Nanobody variants against a TfoX N-terminal domain-containing protein

The site on this target, a TfoX N-terminal domain-containing protein from Alphaproteobacteria, posed a mixed chemical problem. Its helices and loops placed nonpolar side chains beside acidic groups and exposed backbone, so a binder had to cover greasy surface without leaving polar atoms stripped of water and unpaired. All structures and binding effects described here were computed, and none was measured.

Target sequence: MAYDEELTARLRAALEGLVGLVEKRMMGAVCFMVDGNMICGADRAKTGERRFLFRVGKDHQDEALARPGAKLMEMGGRTMSGFIFVDAEDCGDDALRSWVALALDFVGTLPPKTEAKR

Starting nanobody (VHH) sequence: EVQLVESGGGLVQPGGSLRLSCAASGFTFSKYWMYWVRQAPGKGLEWVATISKGGRIKYYVDSVKGRFTISRDNAKKSLYLQMNSLRAEDTAVYYCARPKGWIYYLGFLELGLEYRGQGTLVTVSS

Here is the predicted structure of the unmutated complex.
Amino acid sequence: MAYDEELTARLRAALEGLVGLVEKRMMGAVCFMVDGNMICGADRAKTGERRFLFRVGKDHQDEALARPGAKLMEMGGRTMSGFIFVDAEDCGDDALRSWVALALDFVGTLPPKTEAKR
Amino acid sequence: EVQLVESGGGLVQPGGSLRLSCAASGFTFSKYWMYWVRQAPGKGLEWVATISKGGRIKYYVDSVKGRFTISRDNAKKSLYLQMNSLRAEDTAVYYCARPKGWIYYLGFLELGLEYRGQGTLVTVSS
């Protein structure tokens, strides 16, 4: 997973004004979270393409997959329901805002993950 | 059929506070993200704040962040805007609004408002 400064900056701009937004660094990339729940992030695939990741949830999955550049996330040959990769090439600023809204519509229904450790 | 009725506006001095309310009817209030927008005299509509259907996700335009608080009570089908530290530039007619679809606090103004109430006037003057 490789950090993409430009894509991360685009996500940060699309999330501007969100109360409770937290950026969490993971393996050199930034994961955007609210109330301990992942919203989105950006990376580079092993094959080199730049992409966004959105947590849209199972109920939004079919709508999400109908959009340009959307693919279901796969890990170890298994699909990760509710997680969508979007090729950055197919994602201008208006599309990006629409993806962020779709993810937040789902994430905002989740209970807070107050991982308040000691 | 969709009805939104704003209230709570008035005349207040700079630095003062007001609480706006919006009563909603004719739709399932808890299924919609809700918005406050405002229109200053002689100006276009400006988005002010957005709240998710469950009330946990909140967005504000930079000029009001830290001073205004959006909230909702889904049981009462009501939307609120607590306005503190008011400034002359906050003078406007304030509207609560429901977007046409599920979308999106900033894109909403570029796509036009589907439903809004009659508005409530807030005047901030010394």

Numbering ran sequentially along each chain, with no antibody scheme. In the starting model, the binder's Trp33 in CDR1 and Lys53 in CDR2 engaged target Asp105, while binder residues 58 to 60 lay along the target loop containing Gly17 and Val19. Each variant was made from, and compared with, the best design so far, called the baseline.

1. K58M/Y59R/Y104P had a positive predicted effect and became the baseline. In CDR2, Met58 kept the backbone hydrogen bond to target Val19 but lost lysine's packing there. Arg59 gave up tyrosine's contacts with target Leu15 and Leu104 and hydrogen-bonded to the backbone of Ala14 and Glu16. In CDR3, position 104 remained marginal, and Tyr105 lost its bond to target Ala14. No single substitution could be credited.

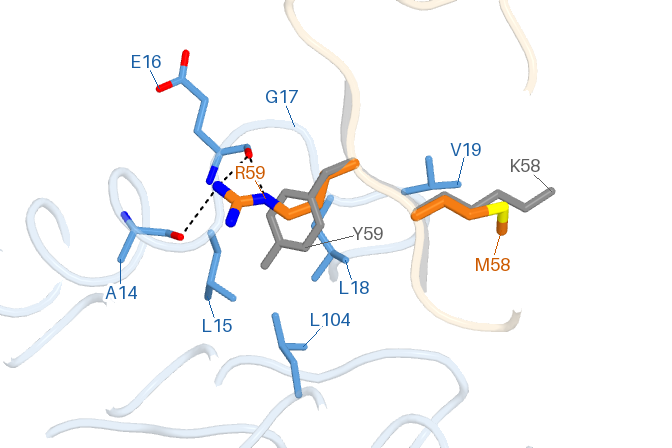
Y59R and K58M near target Ala14 to Val19 and Leu104, with old side chains gray, new ones orange and target residues blue. These views use one predicted model apiece and draw its polar contacts as dashes; the text counts only contacts that most of the models share.

2. For R59Y/W102K the predicted effect was positive, and both substitutions were carried forward. The restored Tyr59 bonded to the backbone of target Ala14, as arginine had, and lay against the whole stretch from Leu15 to Leu18. In CDR3, Trp102 had held no stable contact in the baseline, and Lys102 only grazed target Asp105. Broader packing or a positive charge near that acid may have helped.

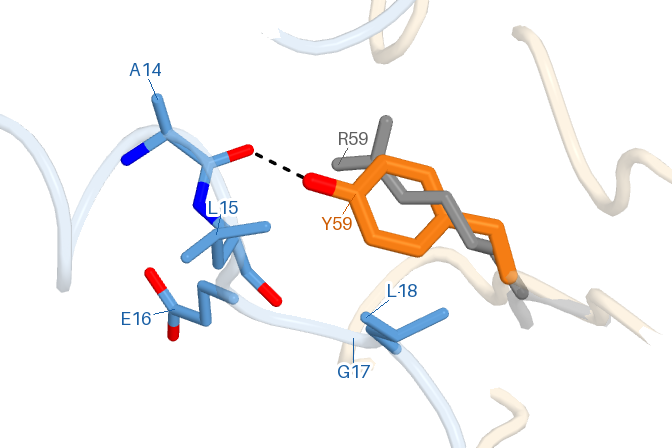
R59Y beside target Ala14, Leu15, Glu16, Gly17 and Leu18.

3. I103T/Y105L/L106F, all in CDR3, gave a negative predicted effect. Ile103 had covered target His60, Ala101, Leu102 and Asp105, whereas threonine reached only Leu102. Leu105 kept target Ser98 but lost Arg97, and Phe106 traded leucine's hold on target Val100 and Ala101 for a faint touch on Arg97. Thinner coverage of the helix was a plausible cause.

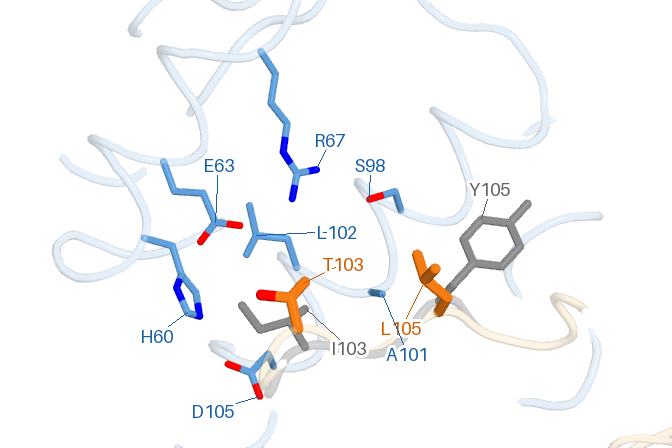
I103T and Y105L with target His60, Ser98, Ala101, Leu102 and Asp105.

4. The predicted effect of I57M was strongly negative. In CDR2, Ile57 had rested against target Val34, Leu104 and Gly108. Methionine kept these and added Leu18, while binder Tyr59 lost target Leu15 and binder Leu106 gained target Leu104. The contacts alone did not explain so large a penalty, though a compact, branched side chain may have fitted better than a long, flexible one.

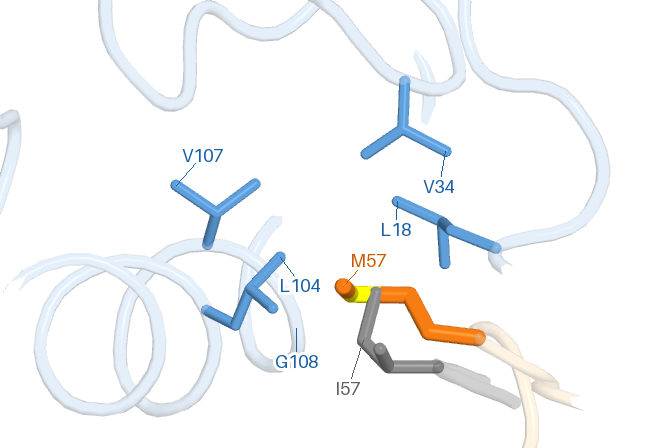
I57M among target Leu18, Val34, Leu104 and Gly108.

5. Y59S was about neutral in its predicted effect, so the baseline stood. Serine gave up the ring's packing along target Leu15 to Leu18 and bonded to the backbone of Gly17 instead of Ala14. Binder Leu106 also gained contact with target Leu104. These new interactions may have offset the missing ring.

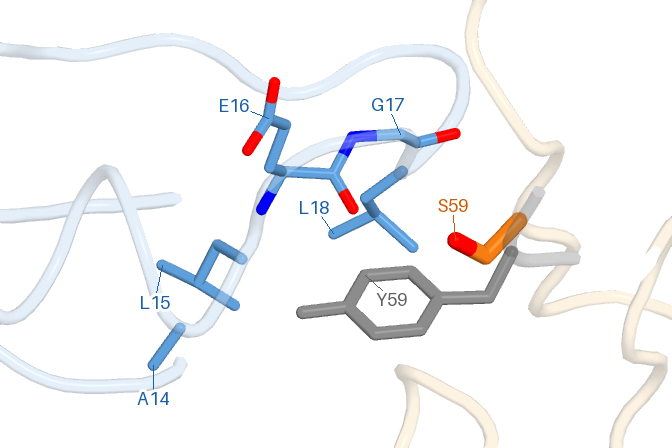
Y59S alongside target Ala14 to Leu18.

6. With I57H/I103S, the predicted effect was strongly negative. The complex could not be modelled reliably, leaving no new contacts to interpret. Ile57 had faced target Val34, Leu104 and Gly108, and Ile103 a patch including Ala101 and Leu102. Making both positions polar probably removed useful nonpolar burial, though their shares could not be separated.

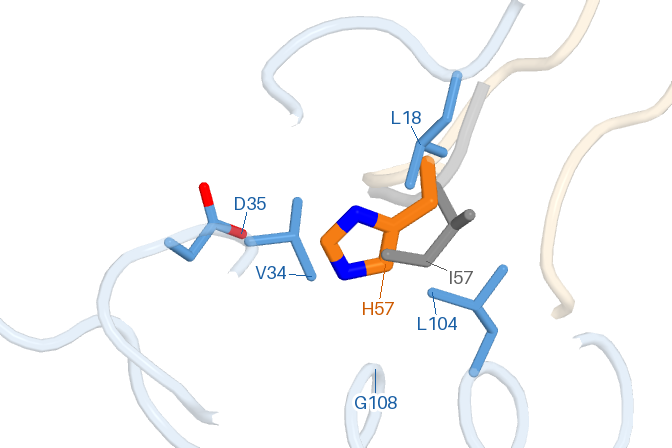
I57H with target Leu18, Val34, Asp35, Leu104 and Gly108.

7. W33L/R56L/Y59H produced a large negative predicted effect, and the binder's placement became uncertain. In the baseline, Trp33 had covered target Leu104 and hydrogen-bonded to Asp105, a bond that leucine's side chain cannot make. Arg56 in CDR2 had bonded to the backbone of target Leu110 and leaned on Pro112, while Tyr59 had lined target Leu15 to Leu18. Disturbing any of these could have contributed.

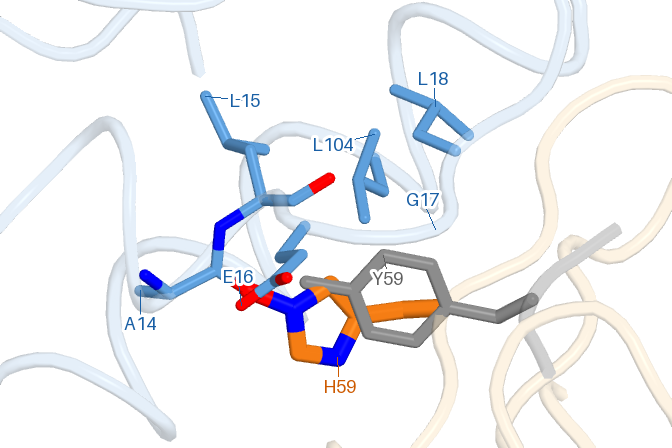
Y59H with target Ala14 to Leu18 and Leu104.

8. M58I had a positive predicted effect and joined the baseline. Both methionine and isoleucine lay against target Val19 and shared a backbone hydrogen bond with it, so the contacts did not account for the gain. Side chains branched at the beta carbon favor an extended backbone, and isoleucine may have steadied this strand-like pairing.

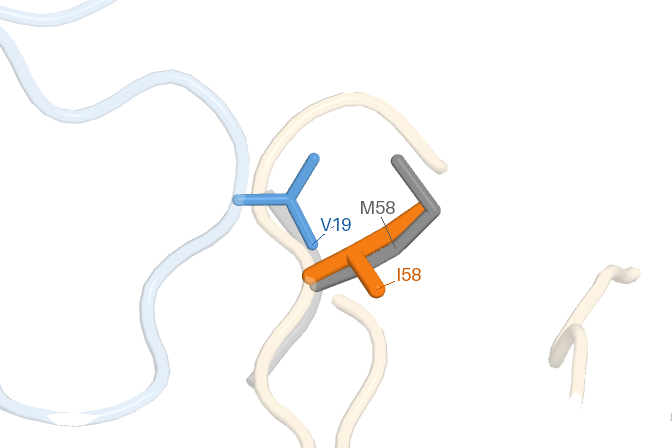
M58I next to target Val19.

9. The predicted effect of Y59F was positive, and phenylalanine was retained. Both rings contacted target Leu15, Glu16, Gly17, Leu18 and Leu104. In this baseline, Tyr59 no longer showed its earlier bond to target Ala14. Removing the hydroxyl may therefore have spared the cost of desolvating an unpaired polar group while preserving the packing.

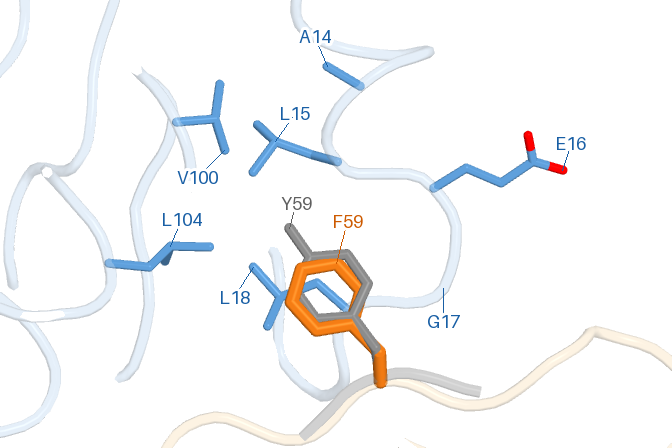
Y59F amid target Ala14 to Leu18, Val100 and Leu104.

10. R56N came out roughly neutral in the prediction and was not adopted. Arginine's bond to the backbone of target Leu110 and its contact with Pro112 gave way to asparagine lying against Gly108 and bonding to its backbone. One backbone partner apparently served about as well as another, even without the positive charge.

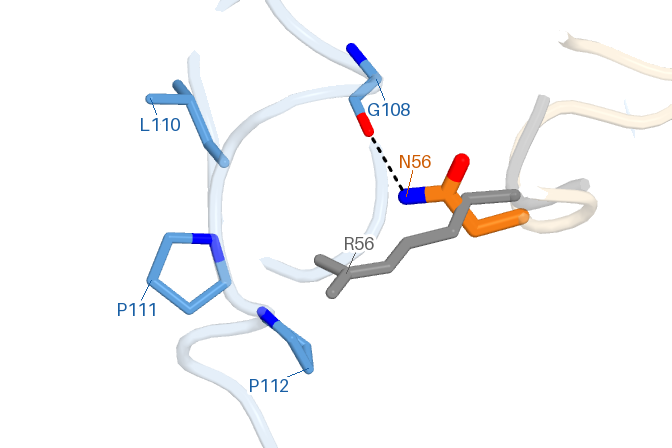
R56N near target Gly108, Leu110, Pro111 and Pro112.

11. For R56V/I58L/F59N, the predicted effect was strongly negative. Val56 met target Gly108 without replacing arginine's hydrogen bond, and Leu58 preserved the contacts with target Val19. Asn59 bonded to the backbone of target Leu18 but kept only Gly17 of the ring's packing partners. Among other shifts, binder Tyr60 lost its backbone bond to target Gly17 and binder Ile57 lost target Val34, suggesting a wider loosening around CDR2.

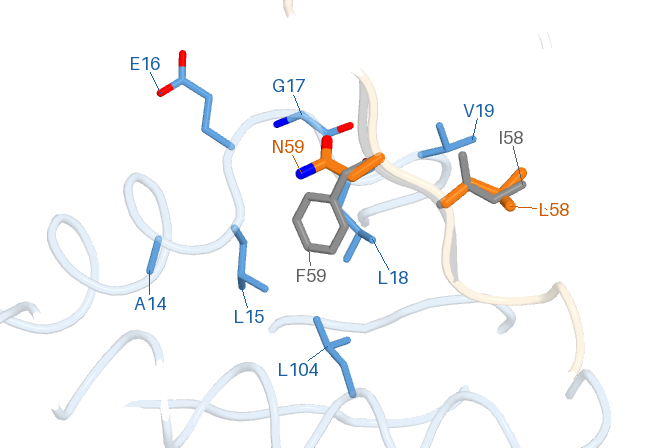
F59N and I58L along target Ala14 to Val19, with Leu104.

12. Y105H left predicted binding essentially unchanged, and tyrosine stayed. By this stage Tyr105 in CDR3 had no persistent partner on the target, and histidine merely brushed target Ser98. The position seemed too peripheral for this exchange of rings to matter.

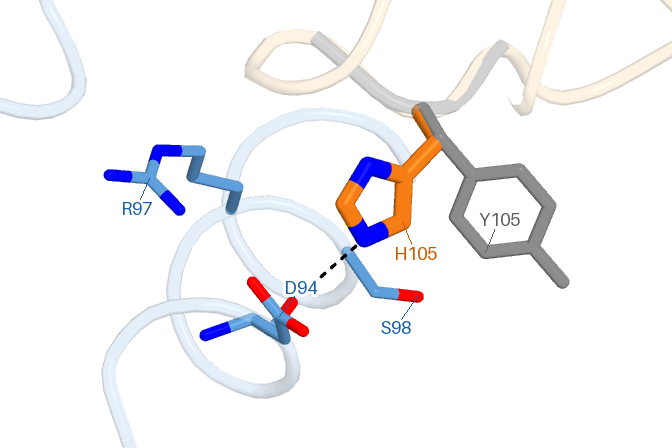
Y105H near target Asp94, Arg97 and Ser98.

13. I57Y carried a large negative predicted effect. Tyrosine met target Val34, Leu104 and Gly108, just as isoleucine had, but binder Phe59 lost target Leu15, and binder Asp62 came close to the similarly charged target Glu16. Methionine at 57 had also cost the Leu15 contact, which suggested that longer side chains here displaced the neighboring ring.

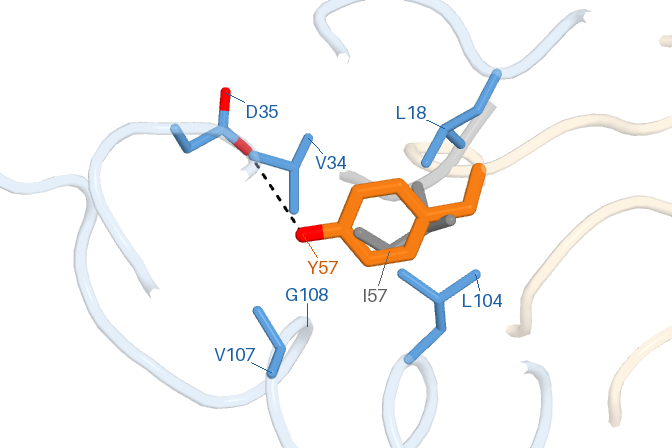
I57Y among target Leu18, Val34, Leu104 and Gly108.

14. The predicted effect of F59Y/G101S/Y105P was strongly negative. Tyr59 kept phenylalanine's contacts, position 101 in CDR3 stayed clear of the target, and Pro105 only skimmed target Ala101. Binder Asp62 again approached target Glu16. Restoring the hydroxyl reversed an earlier gain, and losing a glycine while adding a proline may have strained CDR3, but the contacts left the size of the penalty unexplained.

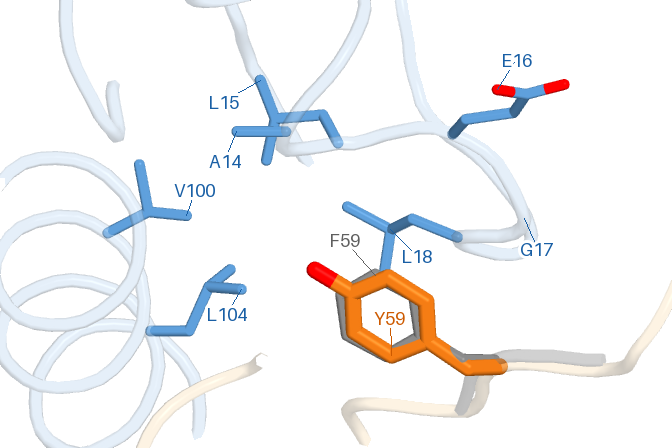
F59Y amid target Ala14 to Leu18, Val100 and Leu104.

15. F59N on its own had a strongly negative predicted effect. Asparagine bonded to the backbone of target Leu18 but lost the ring's packing against Leu15, Glu16, Leu18 and Leu104. Binder Tyr60 lost its bond to target Gly17, binder Leu106 left target Val100 and Ala101, and binder Asp62 neared target Glu16. Since serine had been tolerated in place of tyrosine, the harm probably involved these wider shifts as well as ring loss.

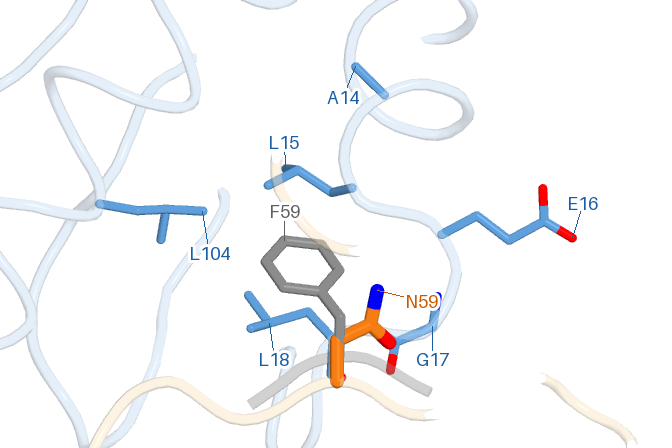
F59N beside target Ala14 to Leu18 and Leu104.

16. R56K/I58L/F59W gave a large negative predicted effect. Lys56 lost arginine's hydrogen bond and made only glancing contact with target Gly108 to Pro111. Leu58 kept the pairing with target Val19, while Trp59 retained target Leu15, Leu18 and Leu104 but lost Glu16 and Gly17. The larger ring may have fitted the loop poorly, although its role was not isolated.

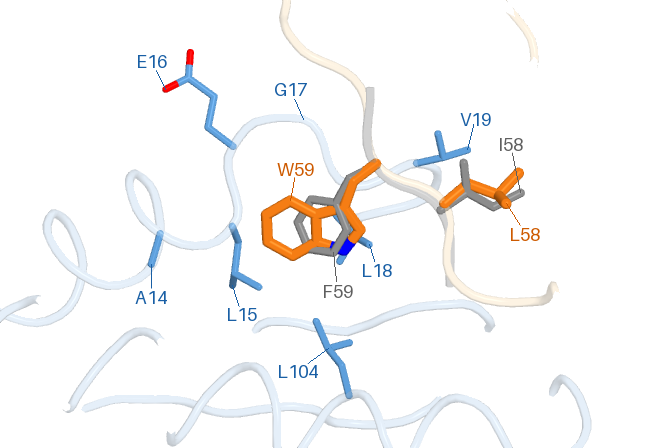
F59W and I58L with target Ala14 to Val19 and Leu104.

17. With F108Y the predicted effect was about neutral, and the baseline was kept. Neither ring at this CDR3 position made lasting contact with the target, so the added hydroxyl presumably had little to gain or disturb.

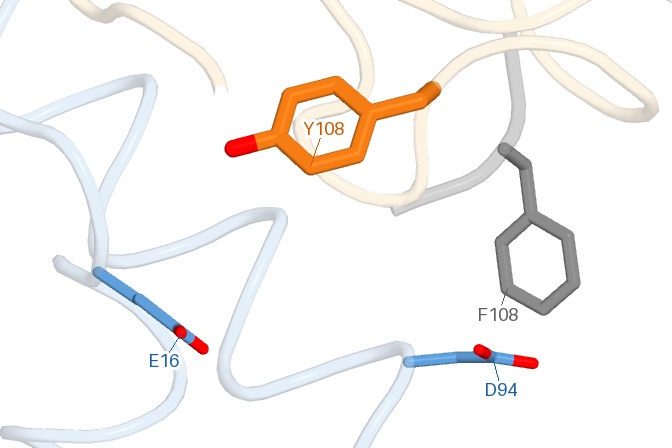
F108Y with target Glu16 and Asp94.

The best design overall was variant 9, which differed from the start by K58I/Y59F/W102K/Y104P. Its predicted binding ranked far above that of the start, and its interface was modelled with confidence.

Final sequence: EVQLVESGGGLVQPGGSLRLSCAASGFTFSKYWMYWVRQAPGKGLEWVATISKGGRIIFYVDSVKGRFTISRDNAKKSLYLQMNSLRAEDTAVYYCARPKGKIPYLGFLELGLEYRGQGTLVTVSS

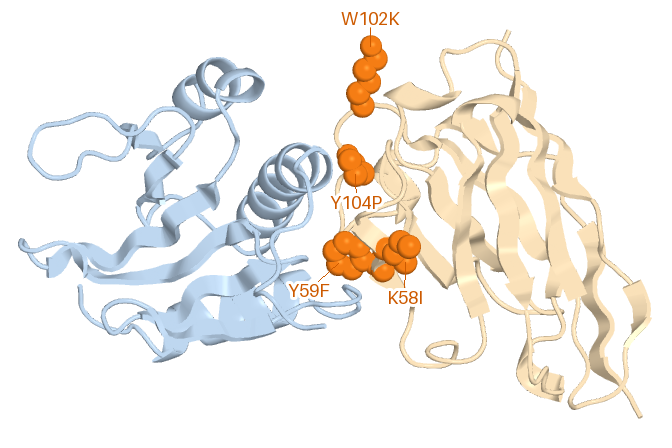
The whole final complex, with the target pale blue, the binder pale orange and the side chains that differ from the start as orange spheres.

Taken together, the predictions favored an interface centered on CDR2 and its neighboring framework. They preferred compact, branched Ile57 against target Val34, Leu104 and Gly108, and the plain aromatic ring of Phe59 against target Leu15 to Leu18 and Leu104. Isoleucine was favored at binder position 58, whose backbone paired with target Val19 while that of binder Tyr60 paired with target Gly17.

Around this core, the best model held target Asp105 through a hydrogen bond from binder Trp33 and a salt bridge from binder Lys53. The aliphatic Ile103 and Leu106 of CDR3 covered target Val100 to Leu102, although none of these surrounding residues was varied alone. Binder position 56 accepted arginine or asparagine, each bonding to target backbone, and positions 105 and 108 tolerated conservative ring changes.

The predictions argued most clearly against longer or bulkier side chains at binder position 57 and against asparagine at 59. Less directly, through combined substitutions, they disfavored small polar residues at 103 and histidine or tryptophan at 59. They favored nonpolar side chains sized to fit while leaving the backbone pairing with the target loop intact.